The target is a cytotoxic translational repressor from a toxin-antitoxin stability system, found in bacteria of the candidate phyla; the chain used may be only one domain of it. Toxins of this family generally slow bacterial growth by interfering with protein synthesis.

Target sequence: MDKIEKFLAKLTAKERELVATLIRRAICGDLNGLDVKKLKGFGGLYRIRDGKIRVVFEKVDPVNKIVNVDFRDRVYKNL

The binder was a nanobody, a single antibody domain that meets its target mainly through three loops. Residues are numbered sequentially along each chain, not by an antibody scheme.

Starting binder sequence: QVQLVESGGGLVQTGGSLRLSCAASGRLYYLEDIGWFRQAPGKEREFVSSISWFGGSTFYANSVKGRFTISRDNAKNTVYLQMNSLKAEDTAVYYCAAREYGRGDPYNPANYNYWGQGTQVTVSS

In silico complex, binder last:
């Protein structure tokens, strides 16, 4: 099972809905109102923060690429 | 990247019911929707129904509205097509298909990236 799918499988129903929405918005580039920062030193990676949740993605065409999803610092561990 | 496995096809009498299942695995977080298409002998593959992967919005071909219901079990990553009040014209091979985000509209089979092997549904008198 993909590591992001494994992470999603461990969440409560409420947490899964939030994370799924964040992932969808990252893929679509629908970033308005989200807490987004560019990750320095990683060549075009960005991070959405929402509470303890982090979504790391890469801006590419035609849709953005999800790199990792995890809690806080764990999302960066293998970047 | 995505694997789809259909089950539940078979022989059923007119007016009967059948439930198809499509188990999905792989990188599902890129999916826009999962849907069902069908193809009768000598005909083009046609849209039956779809469900948005996020949000759960459902769409139906006019020919199946009120008779077919698409649903999803999020825990099992499985999409179901409940087919009621079956008619002879519903006889076809039914395919589960998945469409990634950024592909055109959901009604065109050319926009679907992943396909199951198909399951035969035969409706007899």
């Amino acid at each position: 099972m993909d590591k992001i799918e494994k992470f999603l499988a461990k969440l409560t129903a409420k947490e899964r809905e939030l994370v799924a929405t964040l992932i969808r918005r990252a893929i679509c580039g629908d970033l308005n109102g989200l807490d987004v920062k560019k990750l320095k030193g990683f060549g075009g990676l960005y991070r959405i923060r929402d509470g303890k949740i982090r979504v790391v993605f890469e801006k590419v065409d035609p849709v953005n690429k999800i790199v990792n999803v995890d809690f806080r610092d764990r999302v960066y561990k293998n970047l | 990247q995505v694997q789809l496995v259909e089950s539940g096809g078979g022989l059923v009498q007119t007016g009967g019911s059948l439930r198809l299942s499509c188990a999905a695995s792989g990188r599902l977080y890129y999916l826009e929707d999962i849907g069902w298409f069908r193809q009768a002998p000598g005909k083009e593959r046609e849209f039956v129904s779809s469900i948005s992967w996020f949000g759960g919005s459902t769409f139906y071909a006019n020919s199946v509205k009120g008779r077919f219901t698409i649903s999803r079990d999020n825990a099992k990553n499985t999409v179901y097509l409940q087919m009621n009040s079956l008619k002879a014209e519903d006889t076809a091979v039914y395919y589960c298909a998945a469409r990634e985000y950024g592909r055109g509209d959901p009604y065109n089979p050319a926009n679907y990236n992943y396909w199951g092997q198909g399951t035969q549904v035969t409706v007899s008198s």

The starting design sat mostly on helical residues of the target, with its first loop also reaching the loop residue Asp2 and the strand residue Ile66. In that first loop, Arg27 formed a salt bridge with Asp2, Leu28 made a backbone hydrogen bond to Glu5, and Glu32 paired with the target's Arg24. Tyr29 hydrogen-bonded to Asp2, made a backbone hydrogen bond to Glu5 and lay against Ile4 and Ile23, while Tyr30 rested on Ile27 and Ile66 and hydrogen-bonded to the backbone of Ile66. Phe54 of the second loop touched Ala20 and Arg24, and Tyr101 of the third loop covered Arg24, Ile27, Cys28 and Val63. Structures and binding effects alike were computed, the effects by scoring modelled interfaces, and nothing here was measured.

The first variant carried isoleucine in place of Tyr101, in the binder's third loop. Engineered into the starting design, this change was predicted to tighten binding to the target, and it became the current lead. Tyr101 had touched the target's Arg24, Ile27, Cys28 and Val63; Ile101 kept only Arg24 and Ile27. The shorter contact list doesn't explain the gain, though a compact greasy side chain may simply suit Ile27 well.

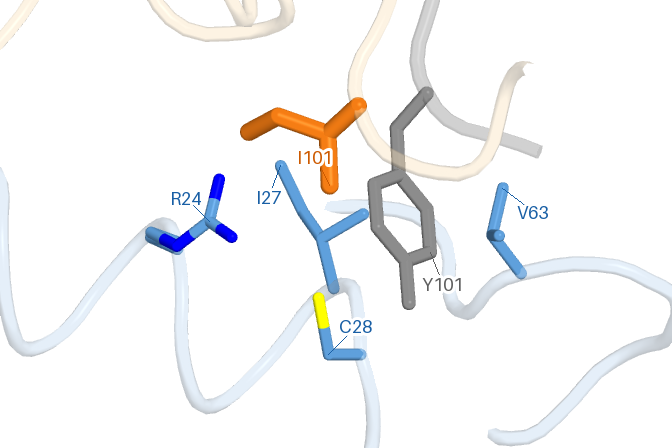
Isoleucine in place of Tyr101, with the old side chain in gray, the new one in orange and the target's Arg24, Ile27, Cys28 and Val63 in blue. Dashes in these pictures mark polar contacts in a single prediction; a bond that most other predictions lack is treated as absent in the text.

Next came phenylalanine in place of Tyr29, in the first loop. Swapping it in was predicted to leave the nanobody a much weaker binder of the target, so the current lead stayed as it was. Tyr29 had hydrogen-bonded to Asp2, lain against Asp2, Ile4, Glu5, Leu8 and Ile23, and made a backbone hydrogen bond to Glu5. The variant could not be placed reliably, so its own contacts are unknown. Phenylalanine keeps the ring but has no hydroxyl, which suggests that the lost hydrogen bond to Asp2 mattered.

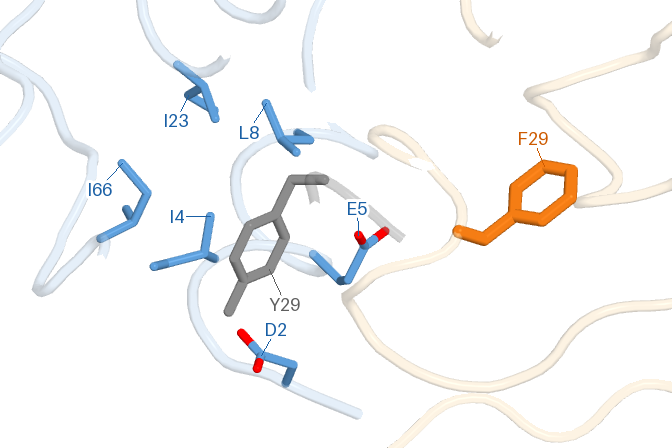
Phenylalanine in place of Tyr29, laid onto the earlier design's pose, with the target's Asp2, Ile4, Glu5, Leu8, Ile23 and Ile66.

The following variant paired aspartate in place of Tyr30, in the first loop, with tyrosine in place of Phe54, in the second. Together the changes probably impaired binding severely, according to the prediction, and neither was kept. Tyr30 had rested on the target's Ile27 and Ile66 and hydrogen-bonded to the backbone of Ile66, while Phe54 had touched Ala20. No trustworthy placement emerged for the variant. A small, charged aspartate seems a poor stand-in for an aromatic ring beside two isoleucines, but the pairing leaves each change's share unsettled.

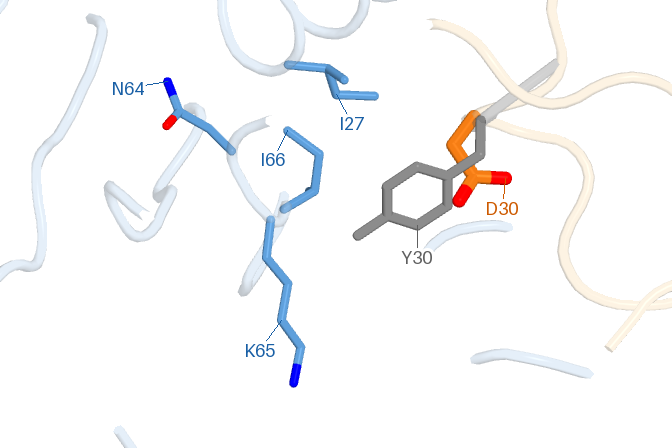
Aspartate in place of Tyr30, with the target's Ile27, Asn64, Lys65 and Ile66.

Two neighbors in the first loop then changed together: leucine in place of Tyr29 and histidine in place of Tyr30. For the nanobody in complex with the target, this double variant was predicted to be a strongly affinity-reducing change, and the current lead stood. The tyrosines had supplied the hydrogen bond to Asp2, the one to the backbone of Ile66, and broad contact with Ile4, Glu5, Ile27 and Ile66. The model gave no dependable view of what replaced them. Leucine is greasy but cannot make a side-chain hydrogen bond, which probably hurt at position 29; histidine's part can't be separated.

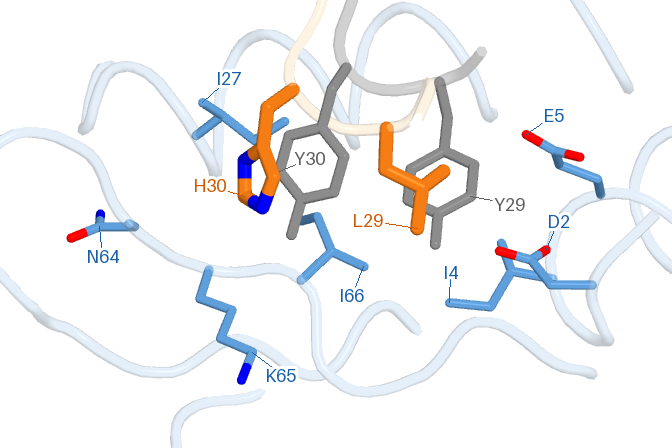
Leucine in place of Tyr29 and histidine in place of Tyr30, with the target's Asp2, Ile4, Glu5, Ile27, Asn64, Lys65 and Ile66.

Another pair put leucine in place of Phe54, in the second loop, and arginine in place of Tyr107, in the third. With both changes, predicted binding came out stronger than for the current lead, and both were carried forward. Phe54 had touched Ala20, whereas Leu54 reached Ala20 and Thr21. Position 107 had no steady contact with the target before or after. The visible difference is therefore at position 54, where a smaller greasy side chain may fit better, but the two changes were not tested apart.

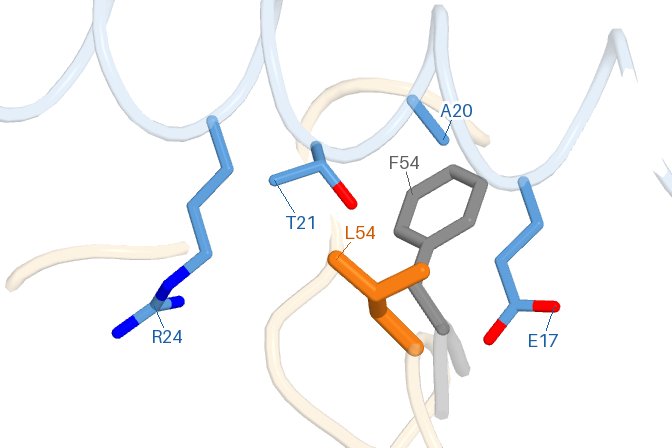
Leucine in place of Phe54, with the target's Glu17, Ala20, Thr21 and Arg24.

Attention then moved to the first loop, with tyrosine in place of Leu28. Engineered into the current lead, this change was predicted to loosen binding to the target greatly, and it was dropped. Leu28 had touched Glu5 and made a backbone hydrogen bond to it. Tyr28 touched Glu5 and Leu8, but the backbone hydrogen bonds from positions 28 and 29 to Glu5 both disappeared, with only a new one from Gly26 in return. The bulkier side chain may have disturbed how this stretch of loop met Glu5.

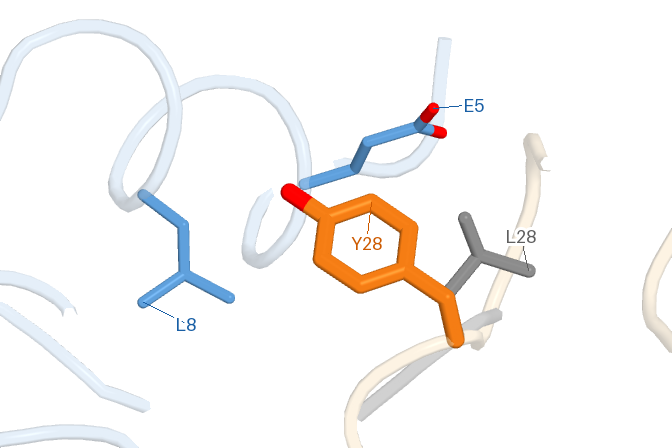
Tyrosine in place of Leu28, with the target's Glu5 and Leu8.

Position 54 came up again, this time with alanine in place of Leu54. Swapping it in was predicted to leave the nanobody an equally good binder of the target, and leucine was retained. Leu54 had lain against Ala20 and Thr21, while Ala54 kept only Ala20. Alanine is small but still nonpolar, so the modest loss of contact was apparently tolerable here.

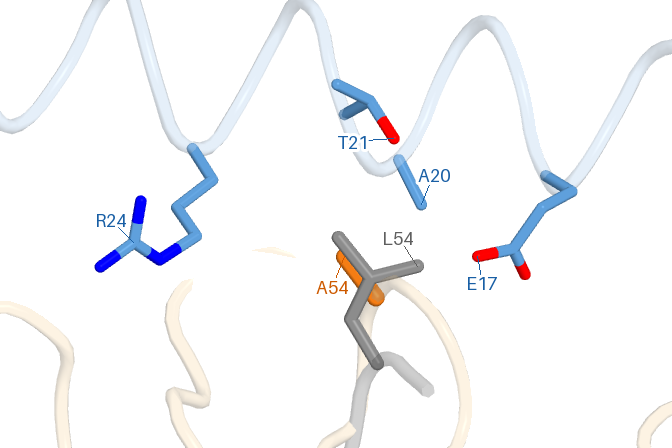
Alanine in place of Leu54, with the target's Glu17, Ala20, Thr21 and Arg24.

A further first-loop pair set methionine in place of Tyr29 and alanine in place of Tyr30. The two changes probably impaired binding badly, again by prediction, and the current lead was unchanged. Both aromatic rings were gone, and with them the side-chain hydrogen bonds to Asp2 and to the backbone of Ile66. The complex could not be modelled with any certainty. Neither new side chain can replace those hydrogen bonds, a likely reason for the drop, though the result doesn't divide the blame between them.

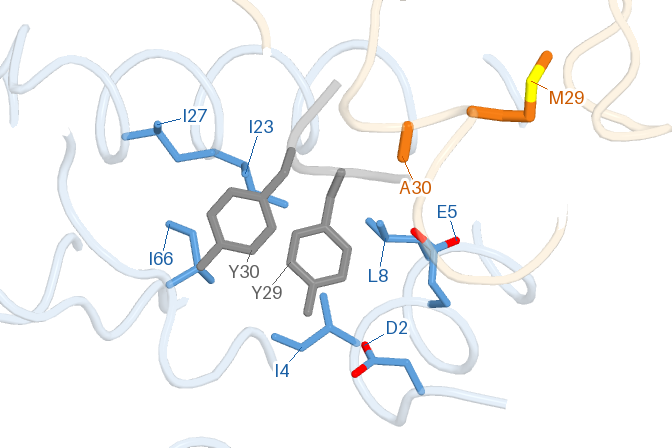
Methionine in place of Tyr29 and alanine in place of Tyr30, laid onto the earlier design's pose, with the target's Asp2, Ile4, Glu5, Leu8, Ile23, Ile27 and Ile66.

The next variant joined tyrosine in place of Leu28 to lysine in place of Leu54. For the nanobody in complex with the target, the combination was predicted to be a strongly affinity-reducing change, and neither part was adopted. Leu28 had met Glu5, partly through its backbone, and Leu54 had covered Ala20 and Thr21. The new arrangement was too uncertain to read. Tyrosine at 28 had already been predicted to do great harm alone, so this result says little about lysine at 54.

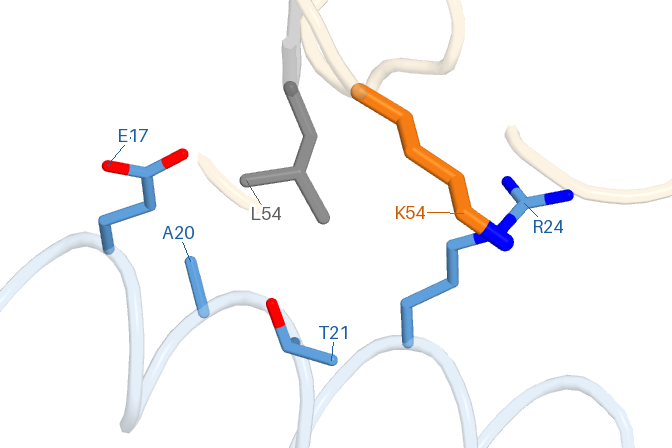
Lysine in place of Leu54, laid onto the earlier design's pose, with the target's Glu17, Ala20, Thr21 and Arg24.

Two glycines were then replaced at once: tyrosine in place of Gly26, in the first loop, and leucine in place of Gly102, in the third. With both changes, predicted binding came out far weaker than for the current lead, which was kept. Gly26 had only grazed Glu5, and Gly102 had only grazed Val63. The model settled on no reliable pose. Adding bulk where glycine sat close to the target may have caused clashes, but which site was responsible remains open.

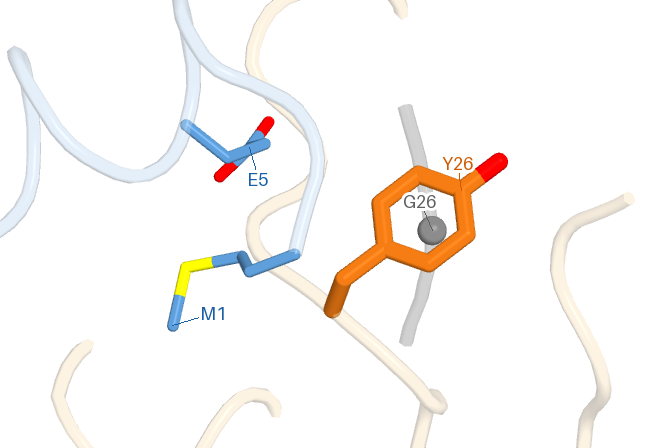
Tyrosine in place of Gly26, laid onto the earlier design's pose, with the target's Met1 and Glu5.

Threonine in place of Trp53, in the second loop, was a single change. Engineered into the current lead, it was predicted to preserve binding to the target, and tryptophan stayed. Neither residue made a steady contact with the target, which fits the lack of effect despite the large difference in size.

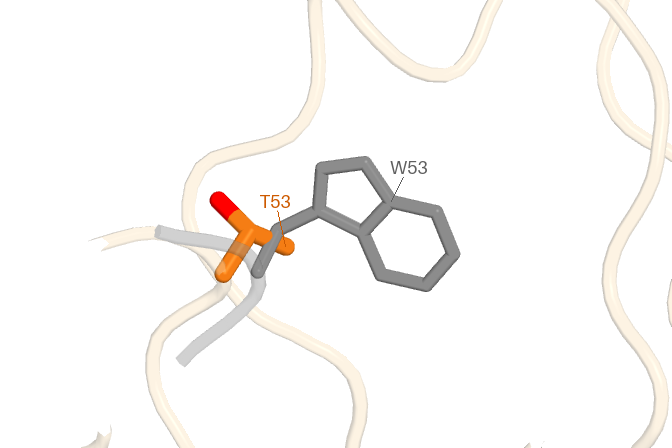
Threonine in place of Trp53, where no target residue lies close enough to be drawn.

In the first loop, lysine was tried in place of Arg27. Swapping it in was predicted to leave the nanobody a stronger binder of the target, and the variant became the current lead. Arg27 had by then only skimmed Asp2 and Glu5, whereas Lys27 lay against Asp2, and Tyr29 gained contact with Ile66. Both side chains are positively charged, which suits the acidic Asp2, so charge alone doesn't account for the gain; the closer contacts may.

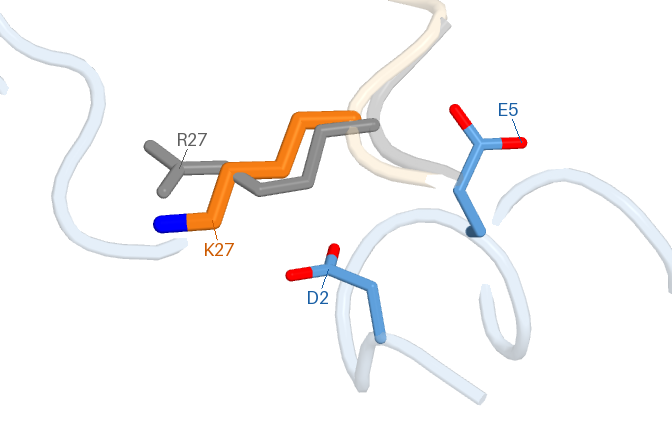
Lysine in place of Arg27, with the target's Asp2 and Glu5.

Proline in place of Arg103 tested the third loop. The change probably made no difference to binding, as far as the prediction shows, and arginine remained. Position 103 had no steady contact with the target in either version, so losing the positive charge there apparently cost nothing.

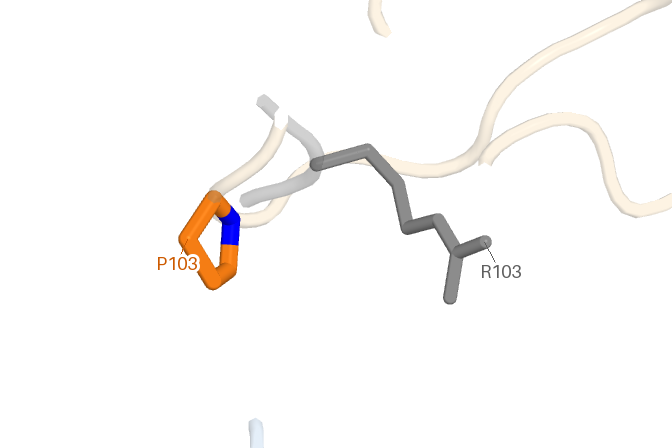
Proline in place of Arg103, where no target residue lies close enough to be drawn.

Position 29 returned with arginine in place of Tyr29. For the nanobody in complex with the target, this variant was predicted to be a strongly affinity-reducing change, and it was set aside. Arg29 formed salt bridges with Asp2 and Glu5, kept the backbone hydrogen bond to Glu5 and still touched Ile4 and Ile66. It lost Tyr29's contacts with Leu8 and Ile23, and elsewhere the binder's Arg72 came near the target's Arg16, like charge facing like. The new salt bridges evidently did not compensate in the prediction, perhaps because a charged chain is a poor match for the greasy residues the ring had covered.

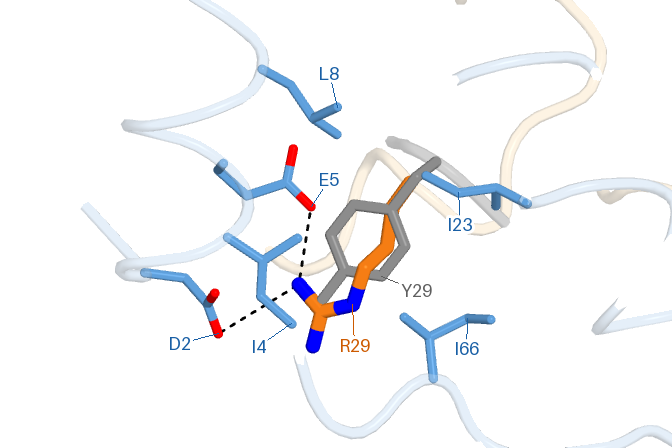
Arginine in place of Tyr29, with the target's Asp2, Ile4, Glu5, Leu8, Ile23 and Ile66.

Glutamate in place of Leu54 brought a negative charge to the second loop. With this change, predicted binding came out weaker than for the current lead, and leucine was kept. Leu54 had lain against Glu17, Ala20 and Thr21. Glu54 gained a salt bridge with Arg16 but kept only Ala20 from the earlier set. A charged side chain probably gave up more in nonpolar contact than the salt bridge returned.

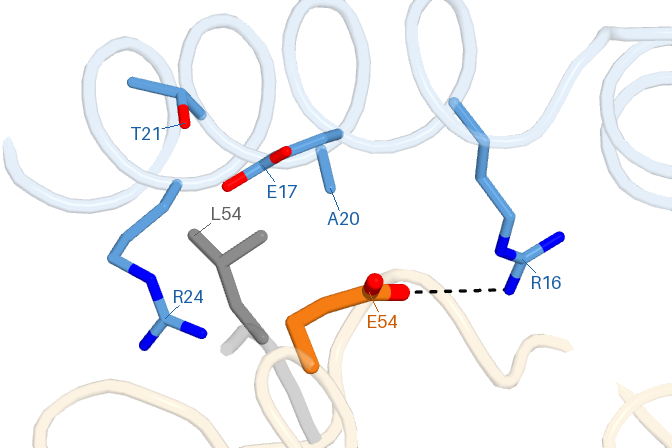
Glutamate in place of Leu54, with the target's Arg16, Glu17, Ala20, Thr21 and Arg24.

Finally, threonine in place of Trp53, in the second loop, was combined with methionine in place of Tyr112, in the third. Engineered into the current lead, the pair was predicted to preserve binding to the target, and neither change was taken up. Thr53 came just within reach of Arg24, Met112 touched nothing steadily, and Leu54 lost its contact with Ala20. The near-absence of target contact at both positions before the change fits the flat result.

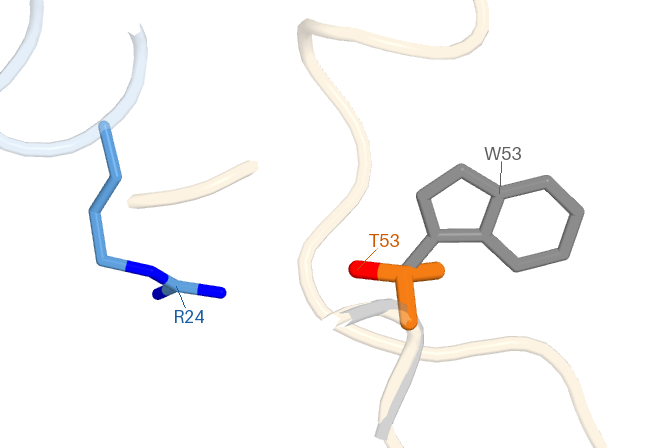
Threonine in place of Trp53, in the variant that also carried methionine in place of Tyr112, with the target's Arg24.

The best design overall was therefore the lead that took up lysine at 27, carrying Lys27, Leu54, Ile101 and Arg107 relative to the start. It was predicted to bind far more strongly than the starting design, and its interface was modelled with confidence.

Final binder sequence: QVQLVESGGGLVQTGGSLRLSCAASGKLYYLEDIGWFRQAPGKEREFVSSISWLGGSTFYANSVKGRFTISRDNAKNTVYLQMNSLKAEDTAVYYCAAREIGRGDPRNPANYNYWGQGTQVTVSS

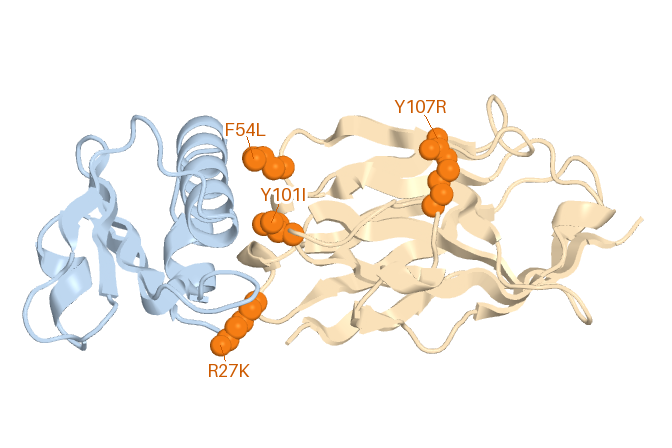
The whole final complex, with the target in pale blue, the binder in pale orange and the side chains that differ from the start as orange spheres.

What this target wants, as far as the predictions go, is a first loop held closely against Asp2, Glu5 and the greasy residues around them. Position 29 carried the clearest lesson: they favor tyrosine, which joins an aromatic ring to a hydroxyl, and both phenylalanine and arginine were predicted to be far worse on their own. Tyrosine also looks right at 30, against Ile27 and Ile66, but that position was only ever changed alongside another. Leucine is favored over tyrosine at 28, where the backbone meets Glu5, and a positive charge suits 27 beside Asp2, with lysine preferred to arginine. Glu32 kept its salt bridge with Arg24 in the final model, though no replacement was tried. At 54, facing Ala20 and Thr21, a small or medium nonpolar side chain is the safer choice: leucine and alanine scored alike, and glutamate did worse. Isoleucine is preferred to tyrosine at 101, next to Arg24 and Ile27. Bulk in place of Gly26 and Gly102 is best avoided, with the caution that the two were replaced together. Positions 53 and 103 tolerated change and offer little to gain, and 112 looked equally permissive in its one paired test.